Interviewer: The target is a bacterial DUF4296 domain-containing protein: MANKRKLKKAIKAACGNMAGECIMTRNYVPGVDTRKMDEIIFSIADLQFSSIENVSFSFDKSEKSFSSRHEYKKAREAYFHKGYKKLIDDFKKGVDQIVGLMNEALPAEQKERNKAAAK

The starting binder is a nanobody: QVQLVESGGALVQPGGSLRLSCAASGRTSSILAIRWYRQAPGKEREWVAYIIINLDITLYEDSVKGRFTISRDDARNTVYLQMNSLKPEDTAVYYCAARKRTRSGLYDYWGQGTQVTVSS

All structures and effects on binding here are a computer model's presumably reasonable guesses, not measurements.

Numbering each chain sequentially, what happens with the binder mutations I57W and R101N?

Designer: They are predicted to destabilize the complex greatly. In the starting design, which remains the parent, I57 rests on target I23, while R101 forms a salt bridge with target D46 and touches target F49. The variant cannot be placed reliably, so crowding by tryptophan and loss of the charge pair are only possible explanations.

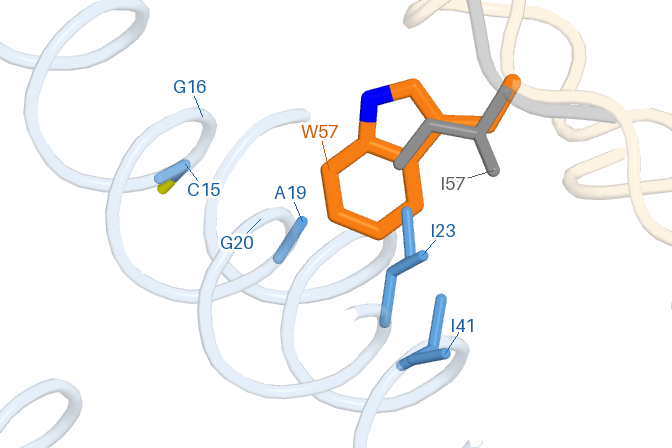
I57W overlaid on the earlier pose near target A19, I23 and I41, with the old side chain gray, the new one orange and target residues blue. In every panel, a dashed line is a polar contact in that particular model; the discussion ignores those that don't recur across predictions.

Interviewer: What about S30G, N54G and L106I?

Designer: Predicted stability is about the same, and the parent stays. G30 only grazes target F49. G54 gives up the contacts with target A45 but keeps a backbone hydrogen bond to target Q48. Meanwhile, I106 settles against target D46 and binder L55 reaches target C15, perhaps offsetting those losses.

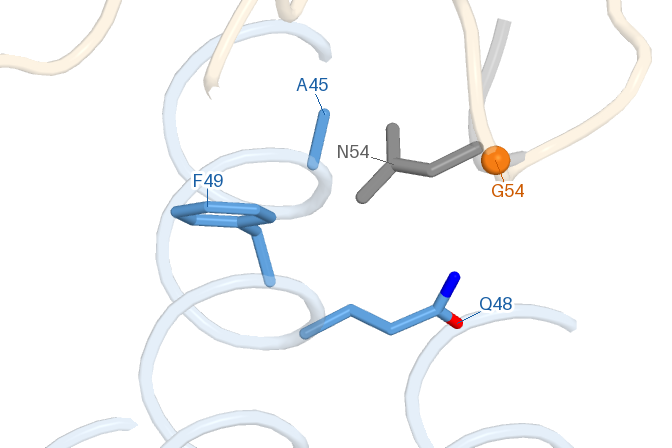
N54G beside target A45, Q48 and F49.

Interviewer: And R99L, in CDR3?

Designer: That is predicted to stabilize the complex, and it becomes the parent. Leucine loses arginine's salt bridge with target E39 but still lies against target F42. A nonpolar neighbor for that ring seems to be worth more here than the charge pair.

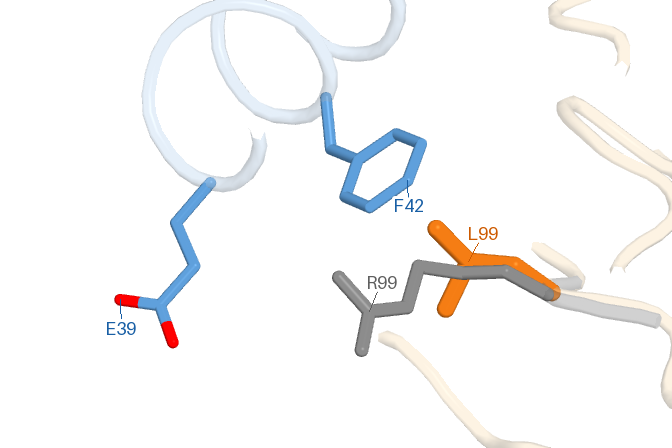
R99L with target E39 and F42.

Interviewer: How do L32I, I52F and L59Y fare?

Designer: A large destabilization is predicted, so they are dropped. In the parent, L32 meets target D46 and F49, I52 meets target I41 and F42, and L59 skims target R26, D38 and I41. Altered branching and two added rings may fit poorly, but the variant has no trustworthy pose to show this.

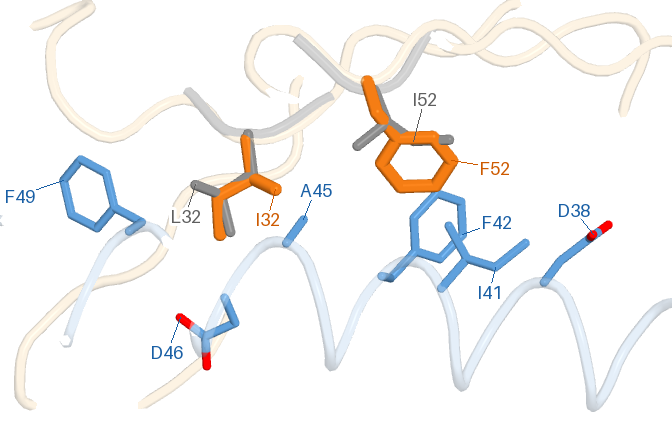
I52F and L32I overlaid on the earlier pose, with target I41, F42, D46 and F49.

Interviewer: What do S30G and R35F do in CDR1?

Designer: Together they are predicted to stabilize the complex, and both are carried forward. G30 largely lets go of target F49, while F35 replaces a charged neighbor of target F42 with an aromatic one. Binder L32 also gains contact with target A45, and binder Y50 a hydrogen bond to target D38. More hydrophobic surroundings for F42 are a plausible reason, though neither mutation is tested alone.

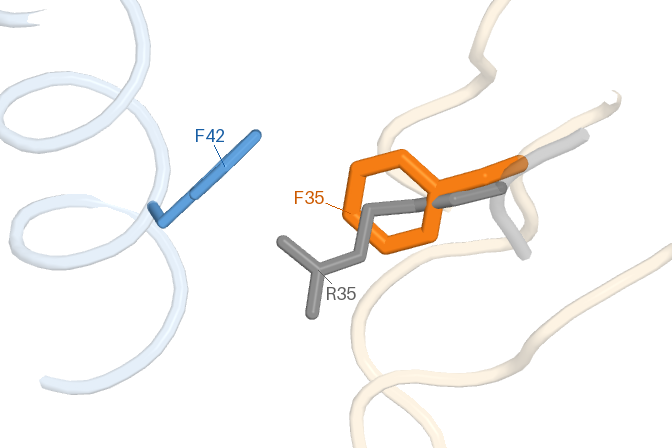
R35F next to target F42.

Interviewer: What about F35R with I52V?

Designer: The pair is predicted to destabilize the complex severely and is not kept. R35 now sits near target R26, where the positive charges may repel, and V52 touches target I23 instead of I41 and F42. Binder Y50 loses its hydrogen bond to target D38, and binder L59 its contact with target R26.

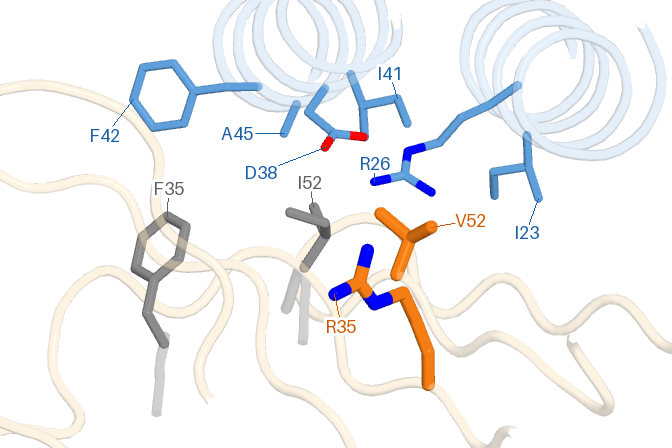
I52V and F35R among target I23, R26, I41 and F42.

Interviewer: And N54I, in CDR2?

Designer: It is predicted to destabilize the complex greatly, so asparagine stays. Isoleucine touches target A45, Q48 and F49 and keeps the backbone bond to Q48, but cannot make asparagine's hydrogen bond to the A45 backbone. Binder I52 also loses target I41. The glycine variant lacks the A45 bond too without an overall penalty, so branched bulk may be the greater problem.

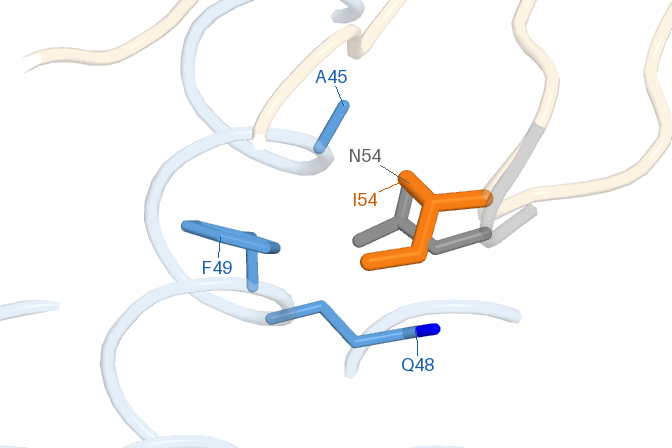
N54I with target A45, Q48 and F49.

Interviewer: What comes of S29F, I52V and I53L?

Designer: They are predicted to stabilize the complex, giving a new parent. Serine 29 has no consistent partner, whereas F29 lies against target F49 and E53. The shorter V52 keeps target F42 but loses I41, and neither residue at binder position 53 makes lasting contact. The new aromatic contact may explain the gain, but its effect is not isolated.

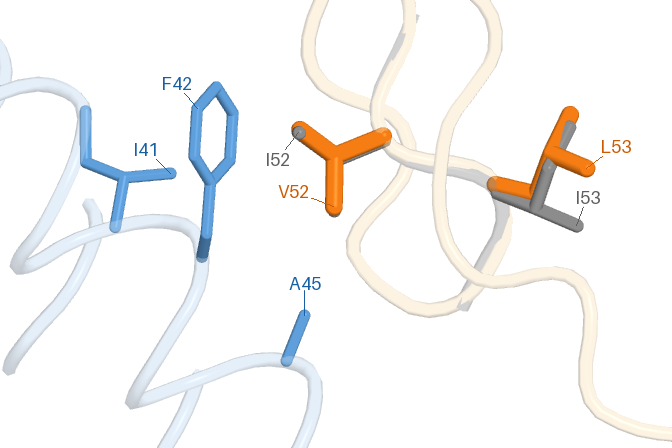
I52V and I53L near target I41, F42 and A45.

Interviewer: How does N54K compare?

Designer: Destabilization is predicted, and the parent stands. Lysine only brushes target Q48 and loses the hydrogen bonds to both it and target A45, although binder L59 gains target I23. A long, charged chain apparently suits this spot less than a compact one.

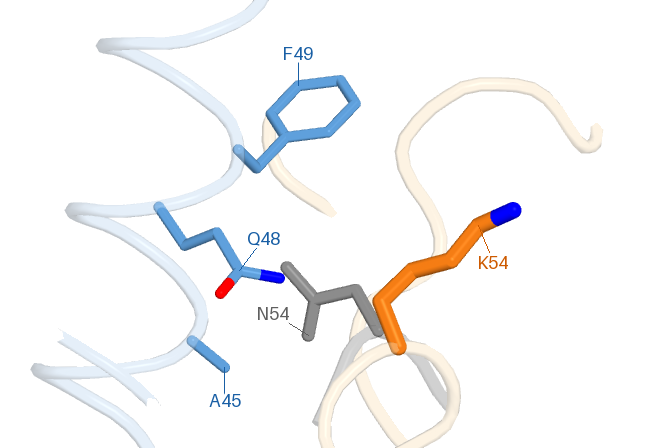
N54K alongside target A45, Q48 and F49.

Interviewer: What about L32F, in CDR1?

Designer: That is predicted to destabilize the complex sharply, so leucine is retained. L32 spans target A45, D46 and F49, whereas phenylalanine makes only glancing contact with target F42. Binder L106 also comes away from target D46. The ring probably cannot fit where leucine sits.

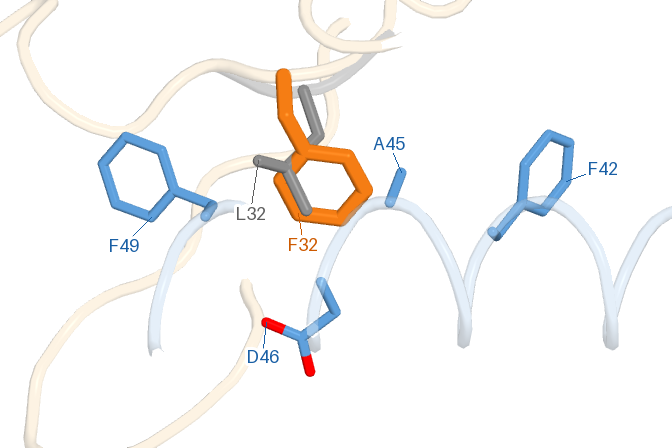
L32F with target F42, A45, D46 and F49.

Interviewer: And Y50W, in CDR2?

Designer: The complex is predicted to be far less stable, and tyrosine stays. Y50 rests on target D38 and F42 and hydrogen-bonds to D38. Tryptophan touches target I41 and F42 but leaves D38, suggesting that tyrosine's size and hydroxyl suit this boundary between polar and nonpolar surface.

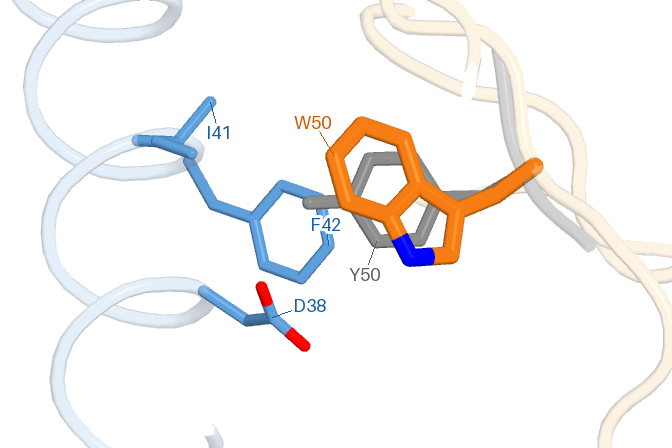
Y50W beside target D38, I41 and F42.

Interviewer: What happens with L32W, F35V and Y50Q together?

Designer: They are predicted to destabilize the complex heavily, and none is kept. The binder adopts a different pose. W32 leaves leucine's site for target D38, I41 and F42, V35 loses hold of F42, and Q50 meets target I23 in place of D38 and F42. With so much rearranged, no single mutation can be blamed.

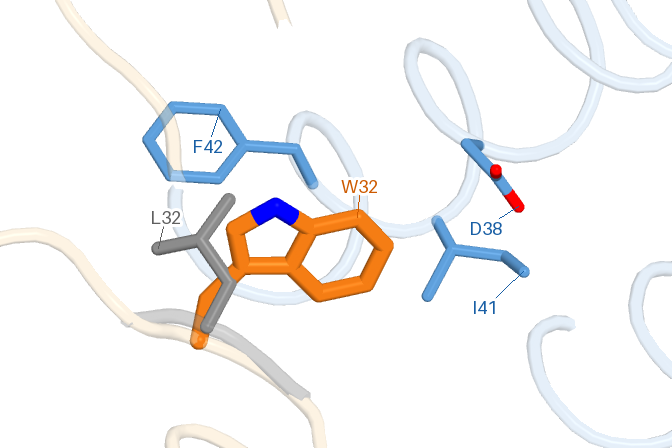
L32W near target D38, I41 and F42, with the old binder overlaid on the new pose.

Interviewer: What does V52I do alone?

Designer: It leaves predicted stability essentially unchanged, so the parent keeps valine. Isoleucine adds target I41 to its contact with F42, while binder L32 loses target A45. Since the two seem interchangeable here, F35R is the likelier cause of the earlier loss with F35R and I52V.

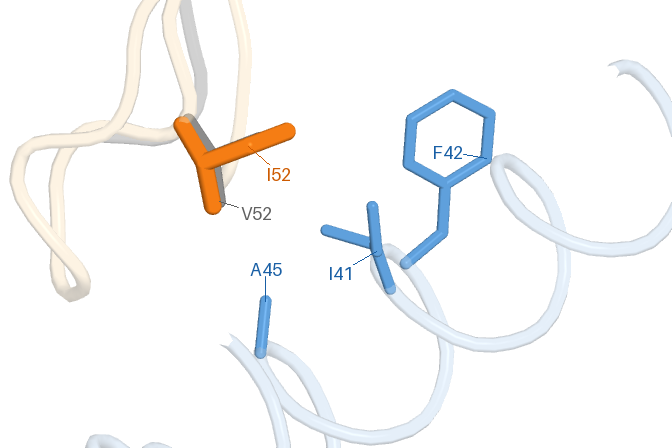
V52I with target I41, F42 and A45.

Interviewer: How about Y50K and L59E, both in CDR2?

Designer: This variant is predicted to destabilize the complex and is set aside. K50 trades tyrosine's contacts for a salt bridge with target D38, and E59 forms one with target R26, which leucine simply rests against. However, K50 is also near the positive R26, and E59 near the negative D38, so repulsion may cancel the benefit. Binder L106 loses target D46 as well.

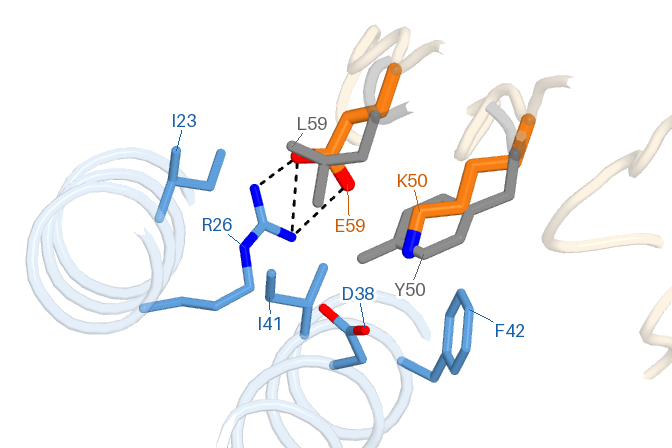
Y50K and L59E among target R26, D38 and F42.

Interviewer: And L32R with Y50I?

Designer: Strong destabilization is predicted, leaving the parent in place. R32 forms a salt bridge with target D46 and touches F42, but gives up target A45 and F49. I50 abandons target D38 and F42 for I23. The pose shifts, taking binder F29 off target F49 and E53 and moving binder F35 from target F42 to R26. New contacts, including a hydrogen bond from binder Y37 to target R26, apparently cannot compensate.

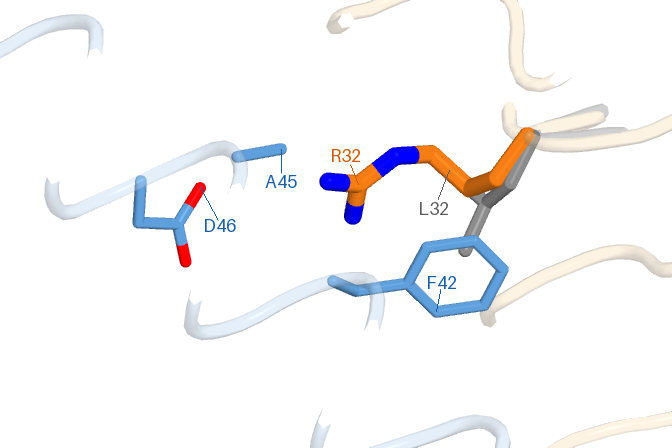
L32R near target F42, A45 and D46, with the old binder overlaid on the new pose.

Interviewer: What about F35I and L106Y?

Designer: They are predicted to destabilize the complex, so neither is adopted. I35 still touches target F42, and Y106 adds a hydrogen bond to leucine's contact with target D46. Binder A33 and R101 gain packing against target F42 and D46, respectively, while binder L32 loses target A45. These contacts do not readily explain the decline.

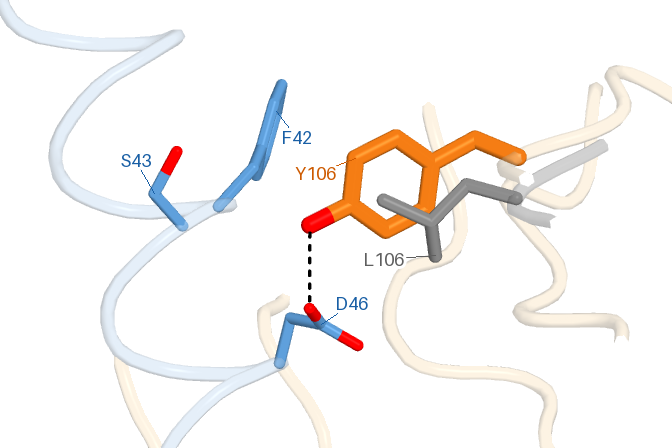
L106Y with target F42, S43 and D46.

Interviewer: Which design comes out best overall?

Designer: The one carrying S29F, S30G, R35F, I52V, I53L and R99L. Its complex is predicted to be far more stable than the starting one, with a confidently modelled interface.

Its sequence is: QVQLVESGGALVQPGGSLRLSCAASGRTFGILAIFWYRQAPGKEREWVAYIVLNLDITLYEDSVKGRFTISRDDARNTVYLQMNSLKPEDTAVYYCAALKRTRSGLYDYWGQGTQVTVSS

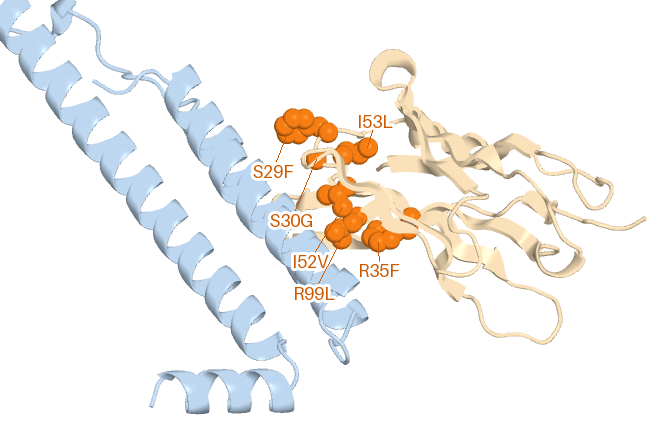
The whole final complex, with the target pale blue, the binder pale orange and side chains that differ from the start as orange spheres.

Interviewer: What does this target want from a binder?

Designer: The predictions favor hydrophobic side chains around target F42: binder F35, Y50, L99 and either valine or isoleucine at 52. Tyrosine at 50 also supplies a hydrogen bond to target D38. Further along the target helix, they favor leucine at binder position 32 against A45, D46 and F49, and a compact residue at binder position 54, where asparagine bonds to target A45 and Q48.

Around that core, the best design sets F29 against target F49 and E53, pairs R101 with target D46, and makes aliphatic contacts through L55, I57, L59 and L106.

The predictions discourage larger residues at binder positions 32 and 54, arginine at 35 or 99, and replacing Y50. Added salt bridges do not appear to repay lost packing, and charges near target R26 and D38 risk repelling one while attracting the other.